The target, a helix-turn-helix transcriptional regulator from Psychrobacter, had this sequence: MSNSSSIQSVHLKRIEHYVYLHLENPALTPAMVAAACHISVRYLHKLFAELPYSFSEWVKELRLKQANHILKTKSYVTIDEVAHRVGYGDQGYFSRIYKQHFGYTPRDTPSTSTSTSTSTSTR

The starting binder was a nanobody (VHH): QVQLQESGGGLVQAGGSLRLSCAASGSISNIDAMGWYRQAPGKQRELVAAISSGGSTNYANSVKGRFTISRDNAANTVYLQMNSLKPEDTAVYYCNVRQRITLSIHREYWGQGTQVTVSS

Predicted starting complex, target first:
Amino acid sequence: MSNSSSIQSVHLKRIEHYVYLHLENPALTPAMVAAACHISVRYLHKLFAELPYSFSEWVKELRLKQANHILKTKSYVTIDEVAHRVGYGDQGYFSRIYKQHFGYTPRDTPSTSTSTSTSTSTR
Amino acid sequence: QVQLQESGGGLVQAGGSLRLSCAASGSISNIDAMGWYRQAPGKQRELVAAISSGGSTNYANSVKGRFTISRDNAANTVYLQMNSLKPEDTAVYYCNVRQRITLSIHREYWGQGTQVTVSS
């Protein structure tokens, strides 16, 4: 679990940037990212072999964390809307993986949008 | 800075069980992997088990089927259930926590270590 080499770091930065910009795209694949970053799919997977997670696991985590942020801070969005904004076309699937990751459903997400400041507890 | 609180070690007879836990606190955003390494006297530190925030697990061959790693992402706590313990499992077990800064940059934190002793 060491930091990446300077060449690997450049490619990982490009991958990270591209994925953040295209996170809403449900067709975001290793092939699409590799092509945009001018590397092979094999090399993309090699880069991720040095990490504790795969490309698909990383993208899933980014989407779920973005969804969690939206649900914590906005009261006007539907669950279906949130799923689509983070790249999922199936609300049922989204809700299932969301609950698996956070331990609560999208509907039951604790809100912070009404807090005025010092609500962050040390407990 | 990330603080680690380890617990669960001790002395147990062969065939017994122990459960280790390690809770991360402090600046805990993007803890993307947690796990344990162990080191017996005179030996190199070796991976025992690790789990990613997405639930992917990695086990040393010597513990597969006997040890189970799990993680509570909300509490940033990792658990190692150690069953069917053998004398060769005797070691200091170190919690290891990985914090992603970017895909290419991470920080690692190590616990102080917890002695596990398995008597025959």

Residues are numbered sequentially along each chain, not by an antibody scheme. All structures and outcomes here were predicted computationally, and none was tested by experiment.

The site was largely helical. On the target, Leu12, Phe48, Tyr53 and Trp58 formed a hydrophobic patch bordered by Ser9, Glu16 and Pro52, while Glu61 and Lys65 presented opposite charges one helical turn apart. In the starting model, the binder's CDR3 loop reached the patch and Glu61, CDR1 met Pro52, Tyr53 and Lys65, and CDR2 hydrogen-bonded to Glu57 and Glu61. The binder's framework touched the backbone of target His101.

The first mutant, Asp32Met/Ala33Tyr/Ser56Gln, came out far behind the starting design in the prediction. In the binder's CDR1, Asp32 had hydrogen-bonded to target Tyr53 and Ala33 had rested against target Pro52, while Ser56 in CDR2 had bonded to target Glu57. With all three enlarged, the nanobody could not be placed reliably. Crowding or lost hydrogen bonds may have been responsible, but no single edit could be blamed.

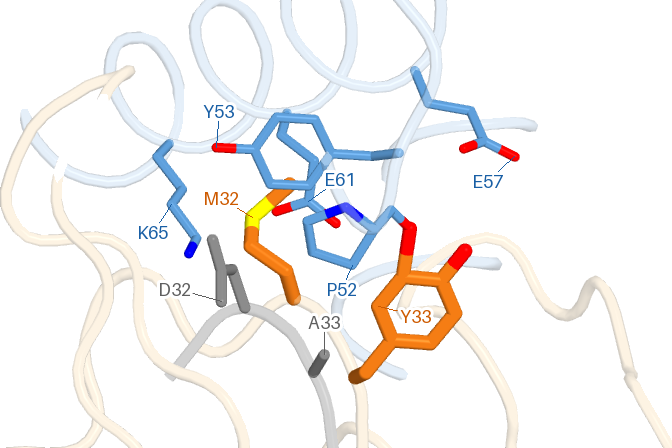
Asp32Met and Ala33Tyr near target Pro52, Tyr53 and Glu57, with old side chains in gray, new ones in orange and target residues in blue. Throughout, dashed lines are the polar contacts of just the one model drawn; the text follows the consensus of the predictions, so the two can differ.

With Leu103Ser/Ser104Gly/Ile105Tyr, all in CDR3, the modelled interface deteriorated sharply relative to the start. Binder Leu103 had nestled among target Leu12, Glu16, Phe48, Tyr53 and Trp58, its backbone bonded to Glu16. Binder Ser104 had contacted target Ser4, Ser9 and Leu12, whereas Ile105 only grazed target Asn3. The mutant had no dependable binding geometry, plausibly because a small polar serine cannot cover a hydrophobic patch, although the other edits may have contributed.

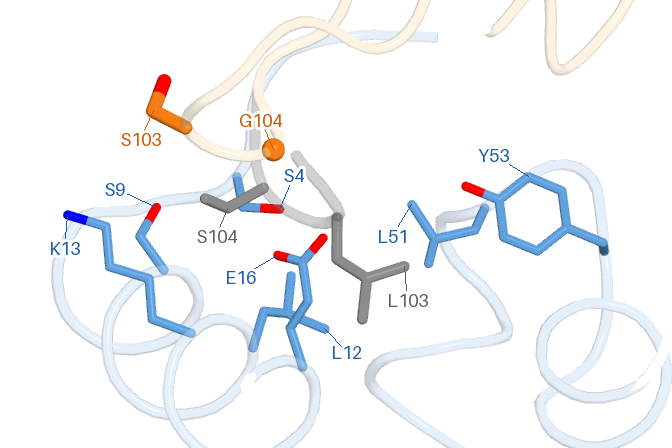
Leu103Ser and Ser104Gly, overlaid on the earlier pose, with target Ser9, Leu12, Glu16 and Tyr53.

Asn30Asp/Asp32Tyr/Ser104Asn came out far ahead of the start in the prediction and became the current lead. At binder position 30, a hydrogen bond to target Lys65 became a salt bridge. The new Tyr32 gave up aspartate's hydrogen bond but lay against both target Pro52 and Tyr53, whose rings suit an aromatic partner. Binder Asn104 stayed against target Ser9 and Leu12, exchanging a backbone hydrogen bond with Ser4 for a bond to the backbone of Ser9.

Elsewhere, the binder's framework residues Asn73 and Ala74 gained hydrogen bonds to the backbones of target Gln100 and Phe102, while binder Ala33, Ser56 and Arg98 lost contacts. The gain belonged to the three edits as a set.

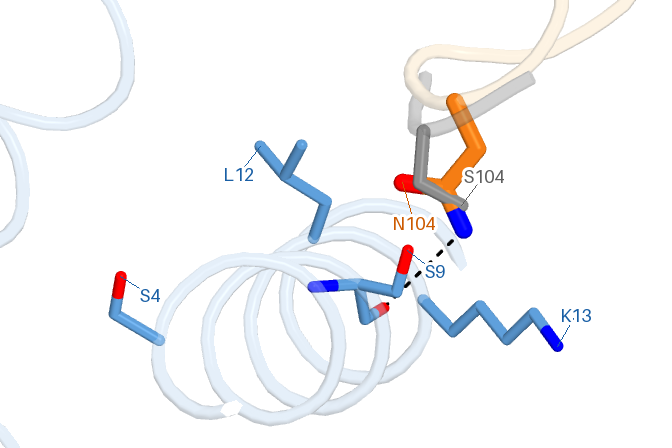
Ser104Asn beside target Ser4, Ser9, Leu12 and Lys13.

When Ser53Ala was added in CDR2, the modelled interface improved, and this mutant became the current lead, now four edits from the start. The serine had hydrogen-bonded to target Glu61, whereas alanine only brushed target Glu61 and His101. Binder His106 also lost its contact with target Pro52. These changes did not explain the gain, though they showed that the serine's hydrogen bond was dispensable in the model.

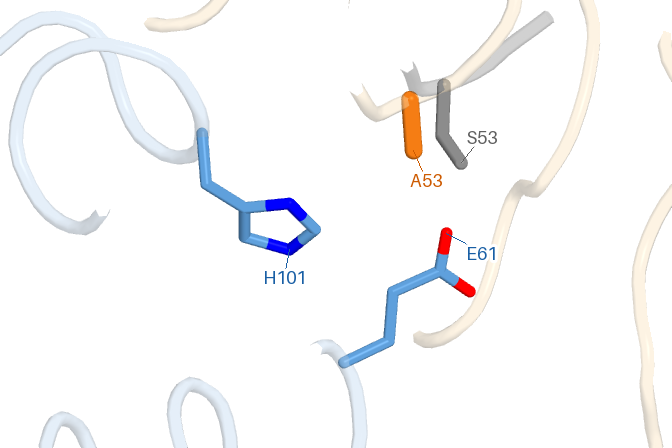
Ser53Ala with target Glu61 and His101.

The prediction put Asp30Asn/Ala53Ser/Asn104Phe far behind the current lead. Two edits restored starting residues, removing the charge that paired with target Lys65 and undoing the favorable alanine. The third placed a bulky ring where binder Asn104 had hydrogen-bonded to both the backbone and side chain of target Ser9. No convincing complex emerged, and the effect of the phenylalanine could not be separated from that of the reversions.

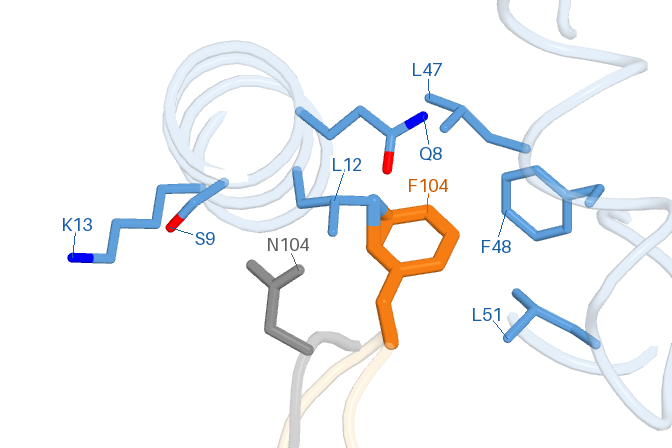
Asn104Phe among target Ser9, Leu12, Phe48 and Leu51.

Asn104Asp came out about level in the prediction and was not carried forward. Aspartate, nearly the same shape as asparagine, still sat against target Ser9 and Leu12 and hydrogen-bonded to the serine, although the bond to its backbone was gone. That bond appeared to matter little, and the position tolerated a negative charge.

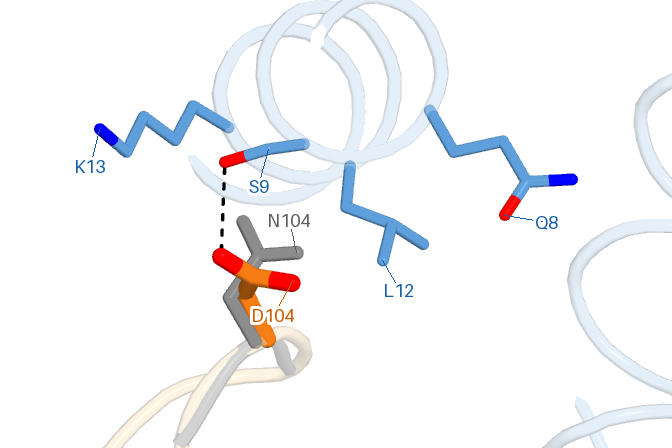
Asn104Asp next to target Gln8, Ser9, Leu12 and Lys13.

Under the single CDR1 edit Asp30Thr, the modelled interface deteriorated greatly. Threonine still touched target Lys65 but, being neutral, could not form the salt bridge. Farther away, the backbone of binder Leu103 lost its hydrogen bond to target Glu16. Contact with the lysine was evidently not enough, which suggested that the charge of Asp30 mattered.

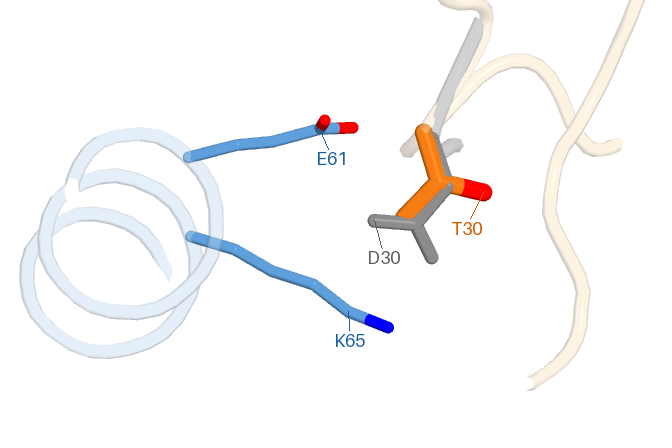
Asp30Thr with target Glu61 and Lys65.

Ser29Gly/Gly54Lys/Leu103Asn, with one edit in each CDR, fell far behind in the prediction. In the current lead, Ser29 lay at the fringe of target Lys65, the backbone of Gly54 bonded to target Gln100, and Leu103 occupied the hydrophobic patch. The mutant's position on the target was uncertain. Asparagine's polar amide is a poor substitute for leucine in nonpolar surroundings, but the long lysine or the more flexible CDR1 could also have done harm.

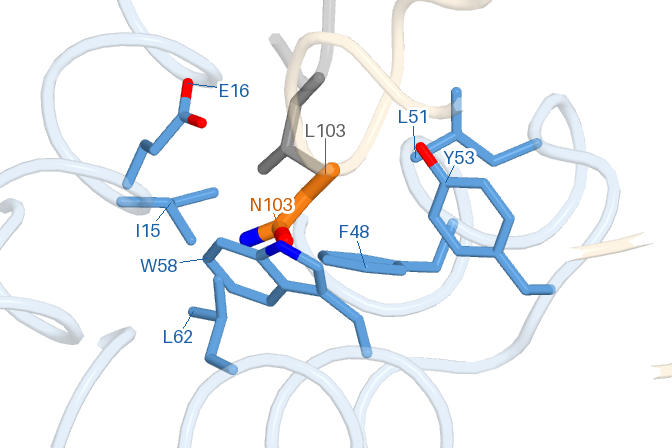
Leu103Asn, superimposed on the earlier pose, with target Glu16, Phe48, Tyr53 and Trp58.

Tyr32Val came out behind the current lead in the prediction. The tyrosine had spanned target Pro52 and Tyr53, but the shorter valine reached only Tyr53. Binder Arg98 picked up a contact with the proline, apparently without making up the difference. A broad ring seemed to suit this target loop better than a small aliphatic group.

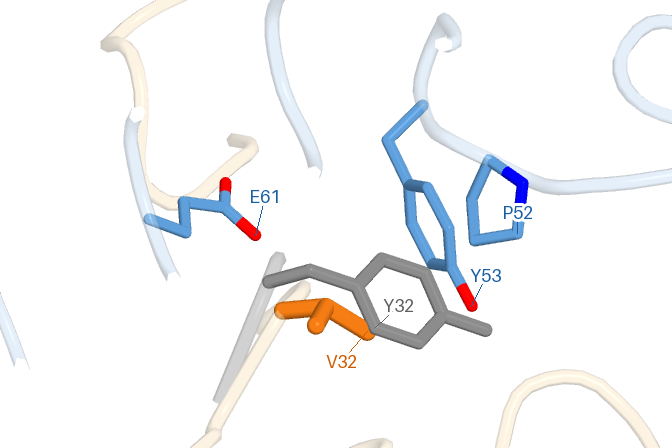
Tyr32Val beside target Pro52, Tyr53 and Glu61.

With Leu103Phe alone, the modelled interface deteriorated severely. Leucine's contacts with target Leu12, Glu16, Phe48, Tyr53 and Trp58 gave way to a complex too uncertain to interpret. Because phenylalanine is also hydrophobic, the result pointed to shape: a larger, flat ring probably could not fit where the branched leucine did.

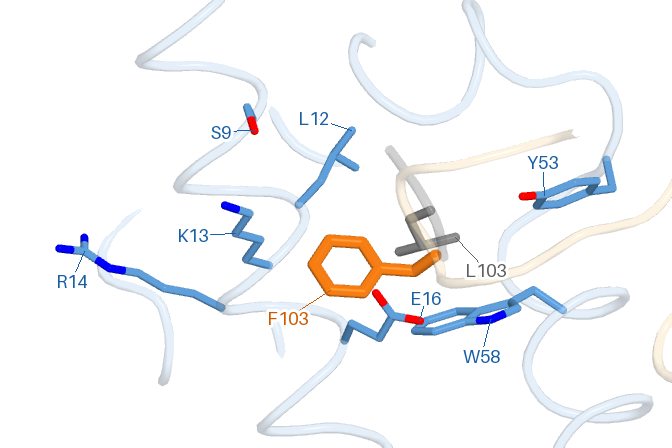
Leu103Phe, laid onto the earlier pose, with target Leu12, Glu16, Tyr53 and Trp58.

Arg100Tyr, in CDR3, ended far behind in the prediction. The arginine had done two jobs, lying against target Tyr53 and Trp58 and forming a salt bridge with target Glu61. Tyrosine can in principle pack with aromatic rings, but it carries no positive charge, and the mutant found no reliable placement. The lost charge, the stiffer shape or both may have been the cause.

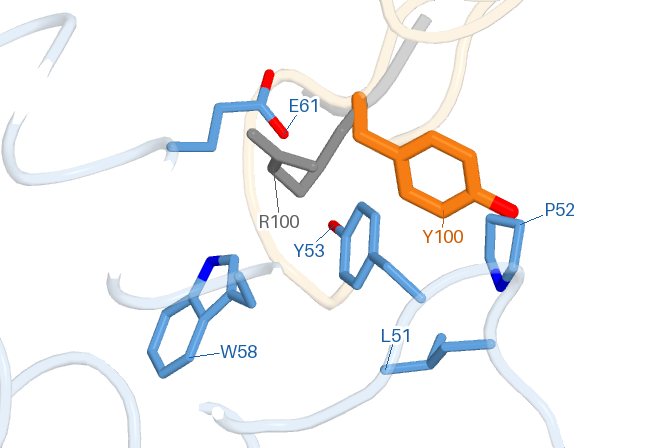
Arg100Tyr near target Tyr53, Trp58 and Glu61.

The mutant Asp30Asn/Tyr32Arg/Arg100Leu brought a large deterioration of the modelled interface. It removed the binder's charged partners for target Lys65 and Glu61, along with the ring that had covered target Pro52 and Tyr53. No trustworthy arrangement of the chains remained. Losing both salt bridges was a reasonable explanation, though the share of each edit was unknown.

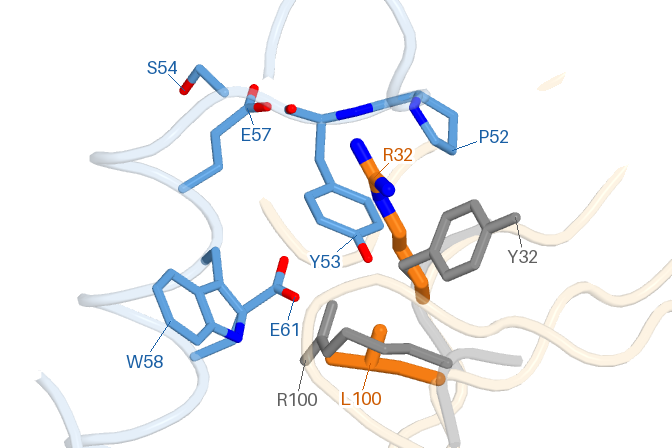
Tyr32Arg and Arg100Leu, overlaid on the earlier pose, with target Pro52, Tyr53, Trp58 and Glu61.

Asp30Tyr/Gly54Tyr/Thr102Asn trailed far behind the current lead in the prediction. It replaced the acid facing target Lys65, added a ring at the glycine whose backbone bonded to target Gln100, and altered a threonine that had only skimmed target Glu16 and Tyr53. The resulting complex was poorly defined. Given Asp30Thr, loss of the acid may have sufficed, so little could be concluded about the other two positions.

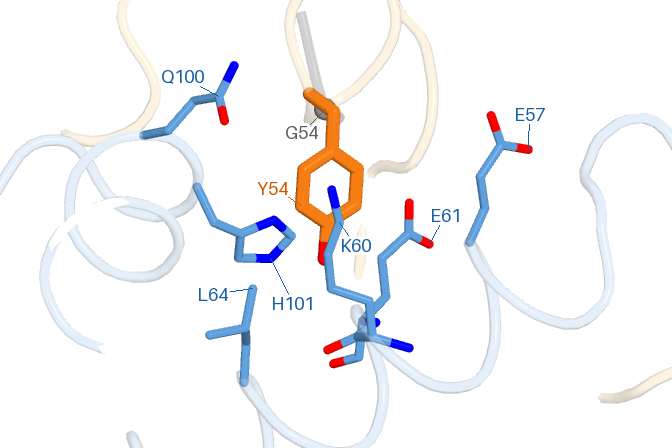
Gly54Tyr, superimposed on the earlier pose, with target Glu57, Glu61, Gln100 and His101.

After the charge reversal Asp30Arg, the modelled interface deteriorated steeply. Where aspartate had paired with target Lys65, arginine would be expected to repel it, although the model was too uncertain to show new contacts. Neutral threonine had also fared badly here, so the simplest shared explanation was the missing negative charge.

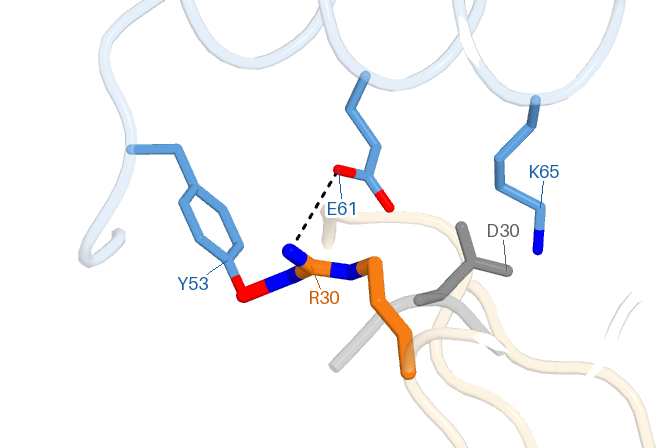
Asp30Arg with target Tyr53, Glu61 and Lys65.

The prediction placed Arg100Ile/Thr102Val/Leu103Met far behind the current lead. These CDR3 edits removed the charge facing target Glu61, took the hydroxyl from a peripheral threonine, and exchanged the leucine in the hydrophobic patch for a longer, more flexible side chain. The nanobody no longer had a well-defined position. Because binder Arg100 was lost at the same time, the mutant did not reveal whether methionine alone would be tolerated.

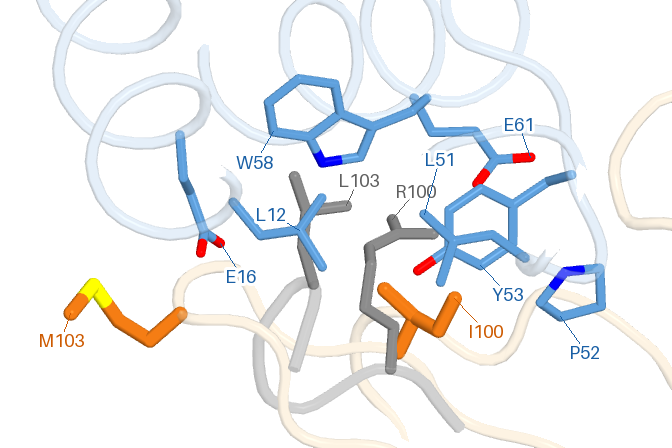
Leu103Met and Arg100Ile, laid onto the earlier pose, with target Leu12, Tyr53, Trp58 and Glu61.

With Ser29Arg, in CDR1, the modelled interface deteriorated by a wide margin. The serine had made only glancing contact with target Lys65, but arginine brought a positive charge close to it. Repulsion was the likely cause, illustrating how a position that contributes little contact can still be costly to change.

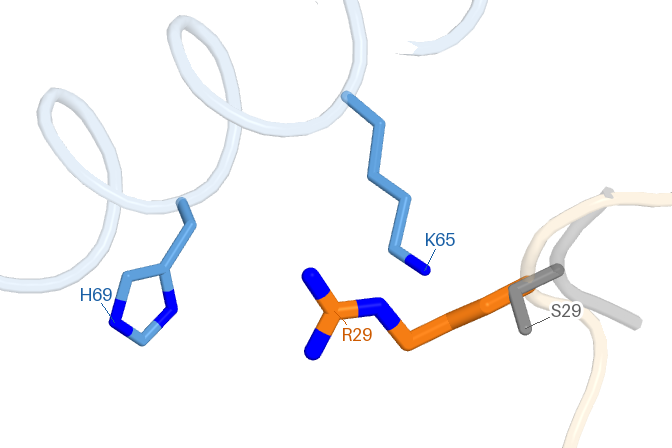
Ser29Arg near target Lys65 and His69.

The best design overall was therefore Asn30Asp/Asp32Tyr/Ser53Ala/Ser104Asn, which had a confidently modelled interface and came out far ahead of the start in the prediction. Its sequence was: QVQLQESGGGLVQAGGSLRLSCAASGSISDIYAMGWYRQAPGKQRELVAAISAGGSTNYANSVKGRFTISRDNAANTVYLQMNSLKPEDTAVYYCNVRQRITLNIHREYWGQGTQVTVSS

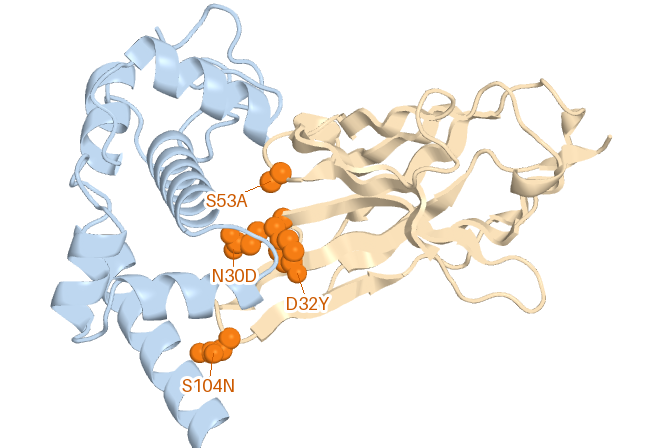
The whole final complex, with the target in pale blue, the binder in pale orange and the side chains that differ from the start as orange spheres.

For this target, the predictions favored a binder that fitted the hydrophobic patch and matched the charges beside it. In CDR3, that meant leucine at position 103, among target Leu12, Phe48, Tyr53 and Trp58, and arginine at 100, lying against the aromatic rings and pairing with target Glu61. In CDR1, it meant aspartate at 30 for target Lys65 and tyrosine at 32 across target Pro52 and Tyr53. Alanine was preferred to serine at binder position 53, and either asparagine or aspartate served at 104 beside target Ser9. Binder Gly54, Asn73 and Ala74 added hydrogen bonds along target Gln100 to Phe102, as did binder His106 with target Tyr53, but none of these was edited alone. The predictions disfavored aromatic replacements at binder positions 100 and 103, shrinking 32 to valine, giving up the acid at 30, and bringing positive charge near target Lys65.